Mutating a nanobody against a YdhG-like domain-containing protein

The target was a YdhG-like domain-containing protein: MSKPAPNEQVTQHIAKMTPQVAQTMQAIREVILESSPEIDEHIKWNSPAFYYTGEMKAFDAKEYKRDLVVYNLRKNGSIMLVFPTGATINDTTGILEGNYTDGRRMITVTNITDLQNKKQALQTVIKQWLDLIEK

The starting nanobody, numbered sequentially along its chain, was: QVKLQESGGGLVQPGESLTLSCAVSVRGLWINDMGWYRQAPGKQREMVASIDFLGEADYLDSVKGRFTVSRDNTKNTVKLQMNSLKPEDTAIYYCNAKVGVDTDLVDYWGQGTQVTVSS

Folding the sequences together gives this model.
């Protein structure tokens, strides 16, 4: 049997969640993908992940420079959006959480109402990240 | 590439405590989950404690309240504080780390350290 397409794998992953978590994951997915035509999705590190598809300079794989954000499901049902290189973003919104020395930063989304409140800031951070891409 | 080094095992009496420690050497890759598994003679290996990079921990039911897992992301170490040890805790304890390699999370294992609680 052939392997499902990356977007089908993301859909299948979300479908395994409880209805409320699945609705929230799907809503976040739509917000991220609508932020730019140069963002696509796949499963990475066993989770839905989003990455830059456009032209960019060569980079060391350990720099994670194409990786925009990956989901991390918490025990309480919230979805933590993990930005592998989030420390590089000059976050004007203040929405990014954490101070990890490896450069990871996060945004926690508890439900769809919380997403609606955070949507503009999330899309601002995504655009700031995209503006850092070196071509 | 990825190396795990355990320490802290030994022989103790029931009710005593031990601290297991594991240092994870990894070059340029993230360490996601870290934790401890154990295997007693004639039994399957079982998860004892797991802790993700954000500090959220999970425990085997029989050790909850007695064992505490913690990690130091600066030193890439994971520790297991084992209090109120019982003879049934006797096992080889293995350090585990899940490391992001390419698109996968790959399990890496230490060599194991013996914990013996006298009966």
């Amino acid at each position: 049997m052939s392997k499902p397409a990356p977007n089908e794998q993301v859909t299948q992953h979300i479908a395994k969640m409880t209805p409320q978590v699945a609705q929230t994951m799907q809503a976040i997915r739509e917000v991220i993908l609508e932020s730019s035509p140069e963002i696509d999705e796949h499963i990475k590190w066993n989770s839905p992940a989003f990455y830059y598809t456009g032209e960019m300079k060569a980079f060391d794989a350990k720099e994670y420079k194409r990786d925009l954000v990956v989901y991390n499901l918490r025990k309480n049902g919230s979805i933590m959006l993990v930005f592998p290189t989030g420390a590089t973003i000059n976050d004007t919104t203040g929405i990014l959480e954490g101070n990890y020395t490896d450069g990871r930063r996060m945004i926690t989304v508890t439900n769809i109402t919380d997403l609606q409140n955070k949507k503009q800031a999330l899309q601002t951070v995504i655009k700031q990240w995209l503006d850092l891409i070196e071509k | 590439q990825v190396k795990l080094q355990e320490s802290g095992g030994g022989l103790v009496q029931p009710g005593e405590s031990l601290t297991l420690s594991c240092a994870v050497s990894v070059r340029g890759l993230w360490i996601n989950d870290m934790g401890w598994y154990r295997q007693a003679p004639g039994k399957q290996r079982e998860m004892v404690a797991s802790i993700d990079f954000l500090g959220e921990a999970d425990y085997l039911d029989s050790v909850k309240g007695r064992f505490t897992v913690s990690r130091d992301n600066t030193k890439n170490t994971v520790k297991l504080q084992m209090n109120s040890l019982k003879p049934e805790d006797t096992a080889i304890y293995y350090c585990n780390a899940k490391v992001g390699v390419d698109t996968d999370l790959v399990d890496y294992w230490g060599q194991g350290t013996q914990v013996t609680v006298s009966s």

All structures and outcomes here were computed predictions, not measurements.

Round 1 tried Asp58→Ala, and the parent was predicted to remain the far better binder. The binder's Asp58, in CDR2, had formed a salt bridge with target Lys75. Alanine offered no charge to pair with the lysine, and the variant could not be placed reliably, suggesting that this bridge helped anchor the loop.

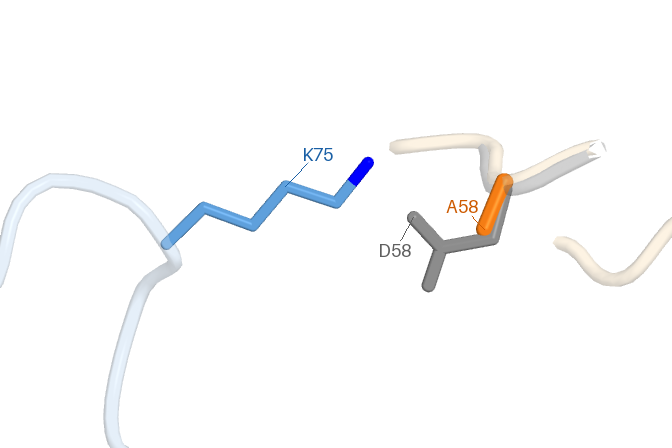
Asp58→Ala is overlaid on the parent's pose by target Lys75, with the old side chain gray, the new one orange and target residues blue. These views use one predicted model apiece and draw its polar contacts as dashes; only those that persist from model to model count as bonds in the text.

In round 2, introducing Gly28→Asp/Phe53→Trp/Leu105→Tyr decreased predicted affinity. Gly28 in CDR1 had grazed target Lys62 and Tyr64, Phe53 in CDR2 had rested against target Val82 and Arg104, and Leu105 in CDR3 against target Trp45 and Asn46. The larger rings may have fitted poorly, but no dependable pose emerged to show it.

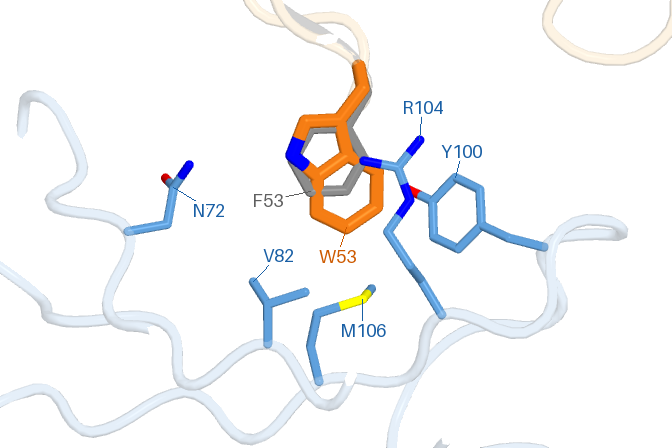
Phe53→Trp is overlaid on the parent's pose near target Val82, Tyr100 and Arg104.

Carrying Asp52→Ala in round 3, the binder formed a far weaker predicted interaction than the parent. The mutation removed a CDR2 salt bridge to target Arg74 and left the binding mode uncertain, pointing to another important charge pair.

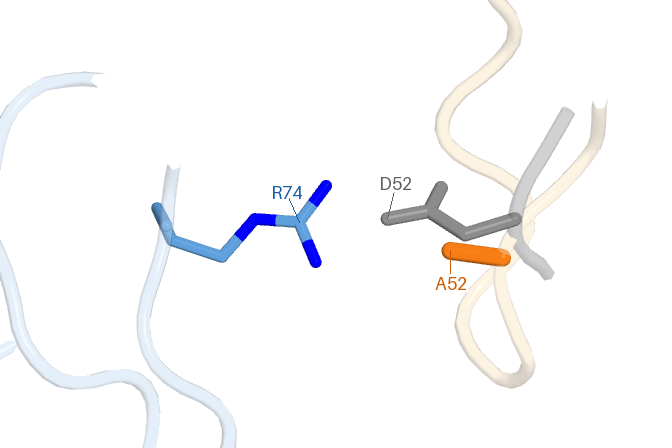
Asp52→Ala is shown beside target Arg74.

Round 4, with Leu29→Thr/Phe53→Tyr/Asp102→Glu, gave a much weaker predicted hit. Leu29 had only brushed target Tyr64, while the binder's Asp102 had made a backbone hydrogen bond to target Trp45. Tyrosine's hydroxyl may have been unwelcome near the nonpolar target Val82, but the variant had no convincing pose and the mutations could not be separated.

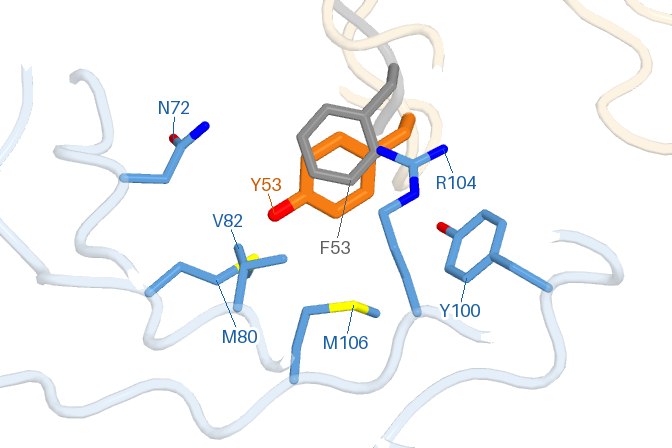
Phe53→Tyr is shown among target Met80, Val82, Tyr100 and Arg104.

Against Leu29→Ser/Ala57→Phe/Leu105→Val in round 5, the parent was expected to bind better. Ala57 had hydrogen-bonded through its backbone to target Lys75. A bulky ring could have disturbed that, or the shorter valine could have fallen short of target Trp45, though the modelled complex was too uncertain to tell.

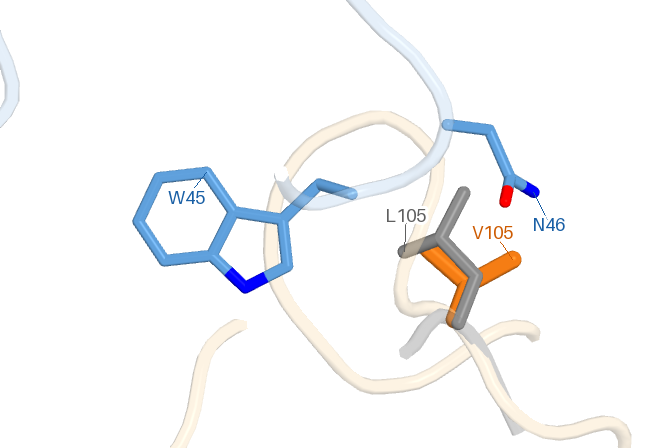
Leu105→Val is overlaid on the parent's pose beside target Trp45 and Asn46.

In round 6, Asp52→Asn/Thr103→Arg/Leu105→Tyr sharply lowered predicted affinity. Thr103 had lain against target Lys44 and shared a backbone hydrogen bond with target Trp45. No reliable pose remained, but the charges looked unfavorable: asparagine removed the acid facing target Arg74, and arginine added positive charge near a lysine.

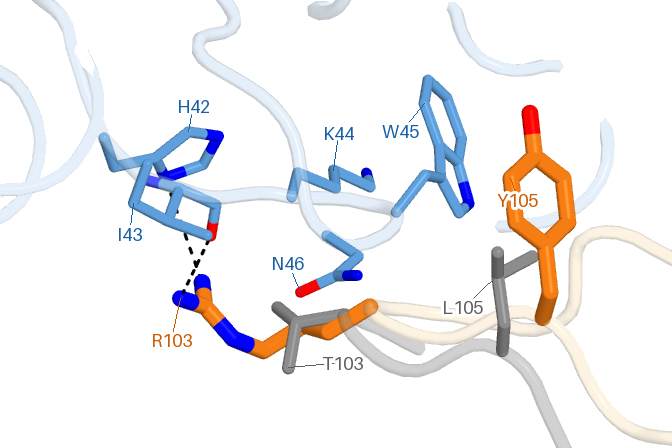
Thr103→Arg/Leu105→Tyr is shown along target Lys44, Trp45 and Asn46.

With Leu54→Pro in round 7, the modelled interaction was far stronger, and this variant became the parent. Leucine at this CDR2 position had contacted target Arg74, Met80 and Tyr100, whereas proline kept only Arg74 and Met80. Proline restricts the backbone and may have favored a suitable loop shape, but the contacts themselves did not explain the gain.

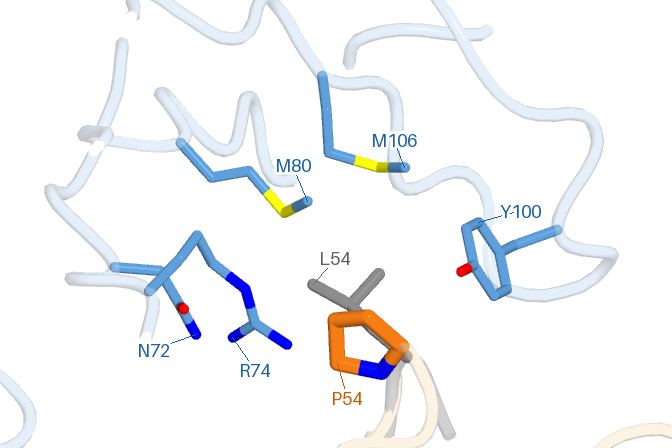
Leu54→Pro is shown with target Arg74, Met80 and Tyr100.

Round 8, with Gly28→Arg/Trp30→Phe/Thr103→Asp, produced a stronger predicted hit, and all three mutations were carried forward. Arg28 reached target Asp60 to form a salt bridge and leaned on target Lys62. In the same loop, Phe30 kept tryptophan's contacts with target Trp45, Tyr64, Pro84, Asp102 and Arg104, although the backbone hydrogen bond to Tyr64 disappeared. Asp103 retained threonine's contacts and added a salt bridge to target Lys44. This round alone could not apportion the credit.

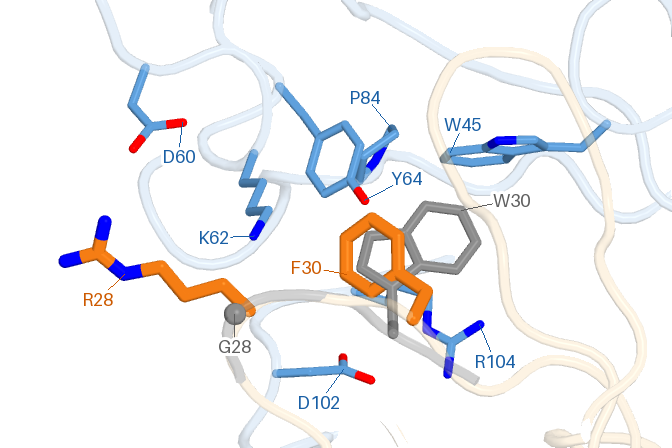
Gly28→Arg/Trp30→Phe is shown with target Trp45, Asp60, Lys62 and Tyr64.

Round 9 tried Asp52→Gly/Phe53→Gln/Pro54→Asp, and the parent stayed the better predicted binder. Gly52 lost the bridge to target Arg74, while Asp54 formed its own, perhaps compensating in part. Gln53 traded the ring's packing against target Val82, Tyr100 and Arg104 for contact with target Met80 and hydrogen bonds to Tyr100 and Arg104. The backbone bond from Ala57 to target Lys75 also went.

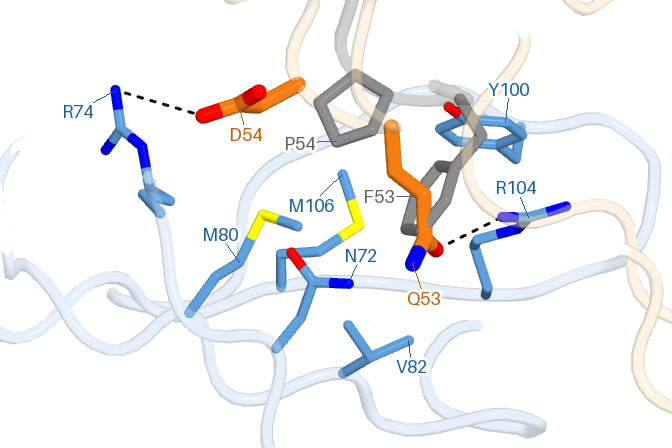
Phe53→Gln/Pro54→Asp is shown with target Arg74, Met80, Tyr100 and Arg104.

Introducing Phe53→Met/Asp58→Asn/Asp104→Glu in round 10 greatly reduced computed affinity. Of the ring's partners, Met53 kept only target Arg104, and neutral Asn58 lost the salt bridge to target Lys75. The binder's residue 104 hardly met target Trp45 either way, so the CDR2 mutations seemed the likelier causes. Arg28 also lost its bridge to target Asp60.

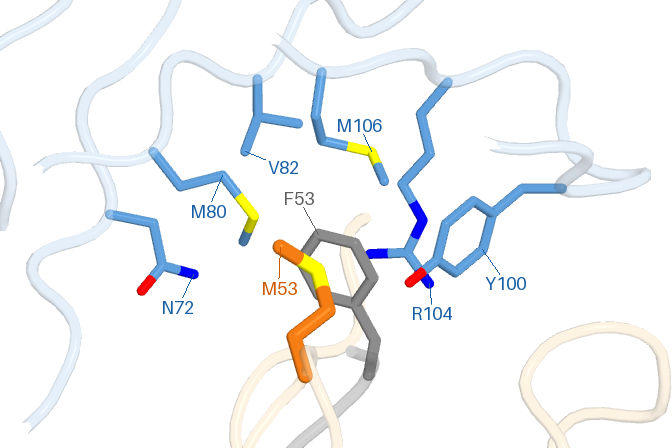
Phe53→Met is shown near target Val82, Tyr100 and Arg104.

Carrying Phe53→Asp alone in round 11's place of comparison was not needed to judge the next variant.

I need to correct that line: round 11 introduced Glu56→His/Ala57→Gln/Asp103→Trp, and the predicted interaction was far weaker than the parent's. Glu56 had lain against target Arg74 and Lys75, forming a salt bridge with the former and a hydrogen bond to the latter's backbone. Losing it together with the acid facing target Lys44 plausibly spoiled the charge match, though no trustworthy pose was found.

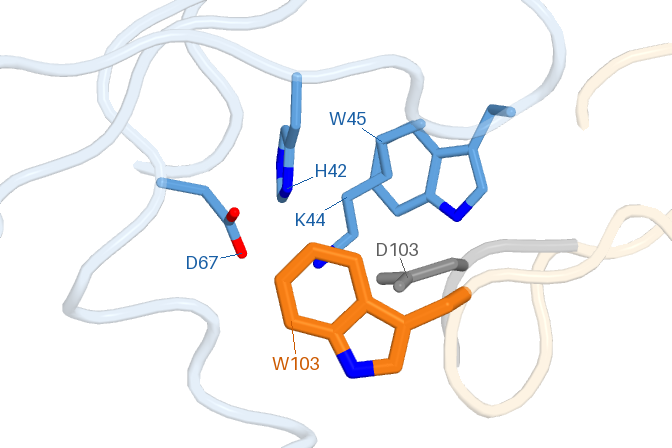
Asp103→Trp is overlaid on the parent's pose near target His42, Lys44 and Trp45.

Round 12, with Phe53→Asp alone, gave a much weaker predicted hit. Aspartate gained a salt bridge to target Arg104 and touched target Met80, but gave up the ring's packing, and Arg28 and Leu29 lost their contacts around target Asp60 and Lys62. New charge pairing apparently could not replace an aromatic ring on this largely hydrophobic patch.

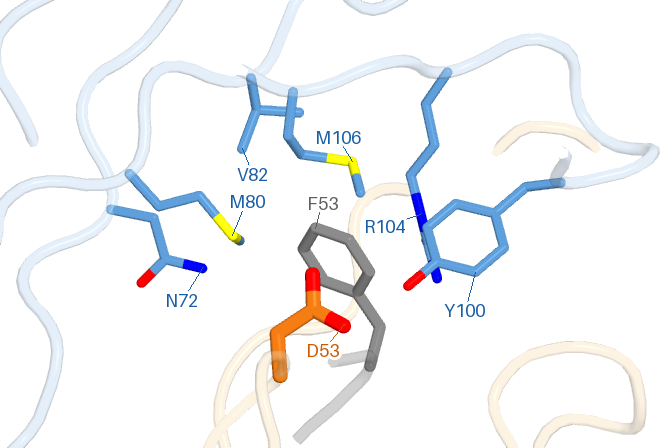
Phe53→Asp is shown with target Met80, Val82, Tyr100 and Arg104.

Round 13 made the reversion Asp103→Thr, which was predicted to roughly match the parent as a binder, so Asp103 stayed. Threonine lost the salt bridge but still rested on target Lys44 and kept the backbone bond with target Trp45. The bridge therefore seemed dispensable, and the gain in round 8 more likely came from the CDR1 mutations.

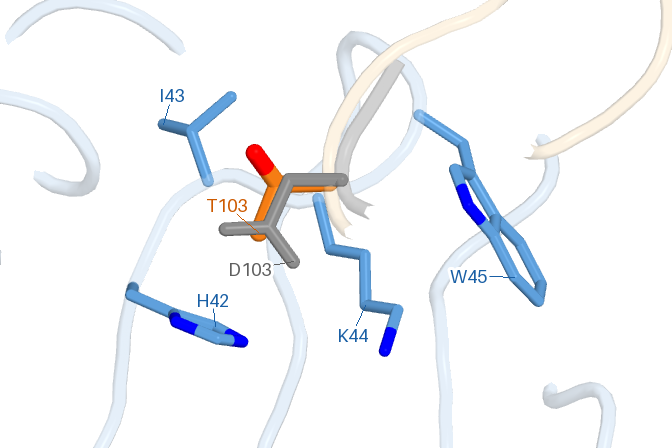
Asp103→Thr is shown beside target Lys44 and Trp45.

In round 14, Pro54→Tyr left predicted affinity about unchanged, and proline was retained. Tyrosine kept contact with target Arg74 and Met80, reached target Asn72, Tyr100 and Met106, and hydrogen-bonded to target Arg104. However, Phe53 came away from target Val82 and framework Asn73 from target Tyr100, which may have offset those additions.

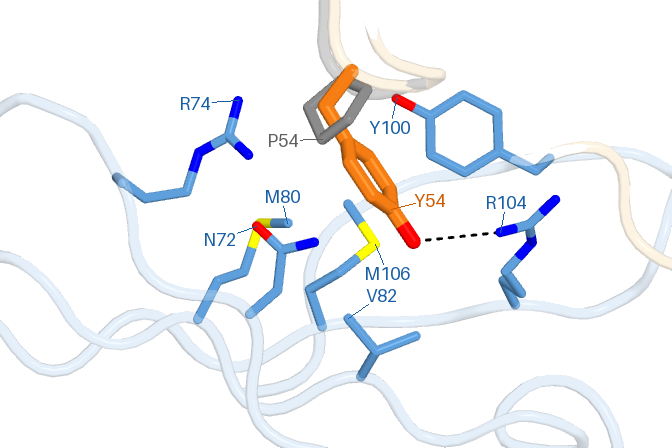
Pro54→Tyr is shown among target Asn72, Arg74, Met80, Tyr100 and Met106.

Carrying Phe30→Leu/Ala57→Val/Asp104→Leu in round 15, the binder formed a stronger predicted interaction and became the parent. Leu30 kept the ring's partners, Val57 kept the backbone bond to target Lys75, and Leu104 still only skimmed target Trp45. The gains appeared elsewhere: Phe53 reached target Met106, and the binder's Asp102 added a backbone hydrogen bond to target Lys44. The loops may have settled more snugly, but no single mutation could be credited.

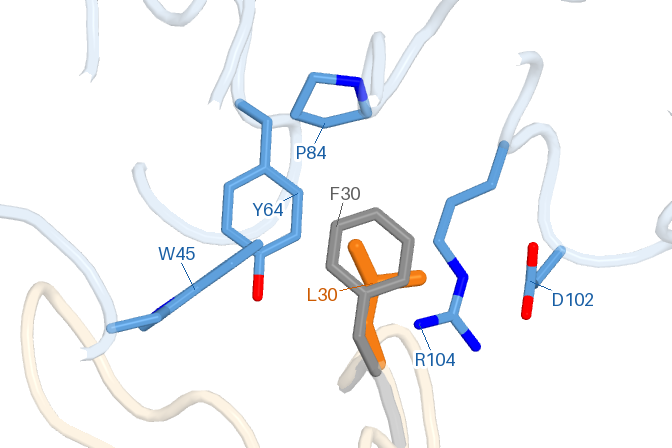
Phe30→Leu is shown with target Trp45, Tyr64, Pro84, Asp102 and Arg104.

Round 16, with Asn32→Gln/Asp58→Gln/Val101→Met, yielded a far weaker predicted hit. Asn32 had made only glancing contact with target Asn72 and Arg104, as had Val101 with target Trp45. The variant's placement was uncertain, but round 1 made the loss of the acid facing target Lys75 a reasonable suspect.

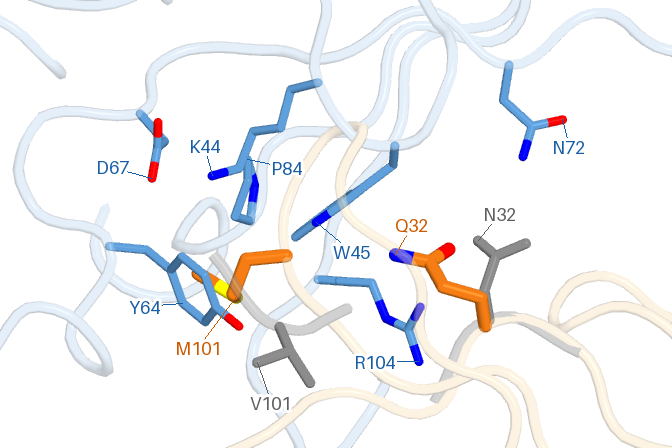
Asn32→Gln/Val101→Met is overlaid on the parent's pose near target Trp45, Asn72 and Arg104.

Round 17 tried Leu29→Gln/Asn32→Leu/Leu105→Tyr, and the parent was predicted to bind better. Gln29 lost leucine's contact with target Lys62, and neighboring Arg28 lost its bridge to target Asp60. Leu32 and Tyr105 both lay against target Trp45, which apparently did not make up for those CDR1 losses.

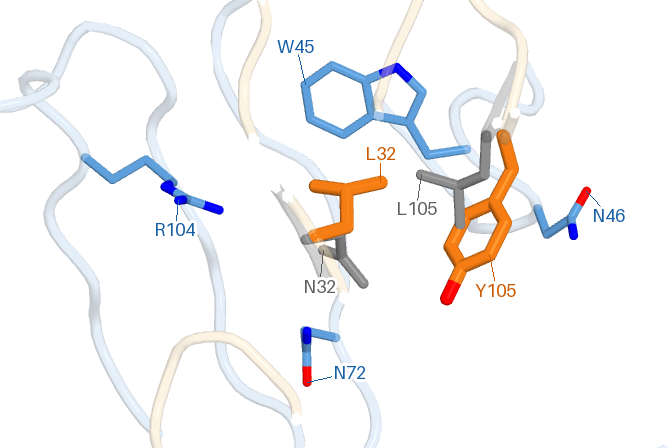
Asn32→Leu/Leu105→Tyr is shown with target Trp45, Asn46 and Asn72.

The best design overall came from round 15 and was predicted to bind far better than the start. It carried Gly28→Arg/Trp30→Leu/Leu54→Pro/Ala57→Val/Thr103→Asp/Asp104→Leu and had a confidently modelled interface. Its sequence was: QVKLQESGGGLVQPGESLTLSCAVSVRRLLINDMGWYRQAPGKQREMVASIDFPGEVDYLDSVKGRFTVSRDNTKNTVKLQMNSLKPEDTAIYYCNAKVGVDDLLVDYWGQGTQVTVSS

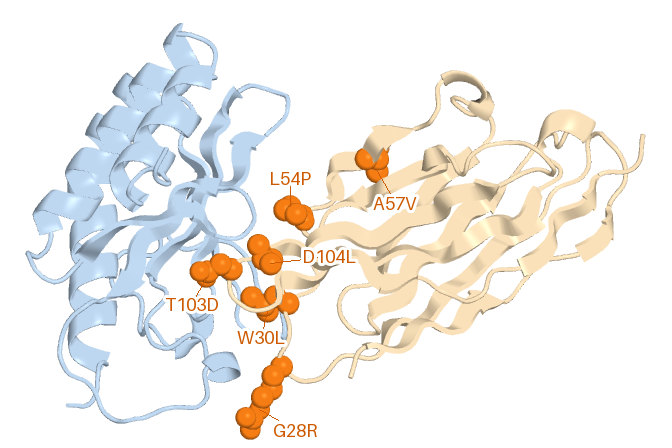
The final complex is shown with the target pale blue, the binder pale orange and side chains that differ from the start as orange spheres.

For this target, the predictions favored an acidic CDR2, with binder Asp52 and Glu56 facing target Arg74 and binder Asp58 facing target Lys75. Single mutations supported both aspartates, whereas Glu56 was only changed alongside other residues. They also favored phenylalanine at binder position 53, against target Val82, Tyr100, Arg104 and Met106, and proline or tyrosine at position 54, against target Arg74 and Met80.

In CDR1, the favored combination put Arg28 by target Asp60, Leu29 on target Lys62 and a hydrophobic residue 30, not necessarily aromatic, against target Trp45, Tyr64 and Pro84. In CDR3, binder residues 102 and 103 supplied backbone hydrogen bonds along target Lys44 and Trp45, with aspartate or threonine serving about equally at 103, while Leu105 rested on that tryptophan. The predictions argued against neutralizing the CDR2 acids or replacing Phe53, even in exchange for a new salt bridge.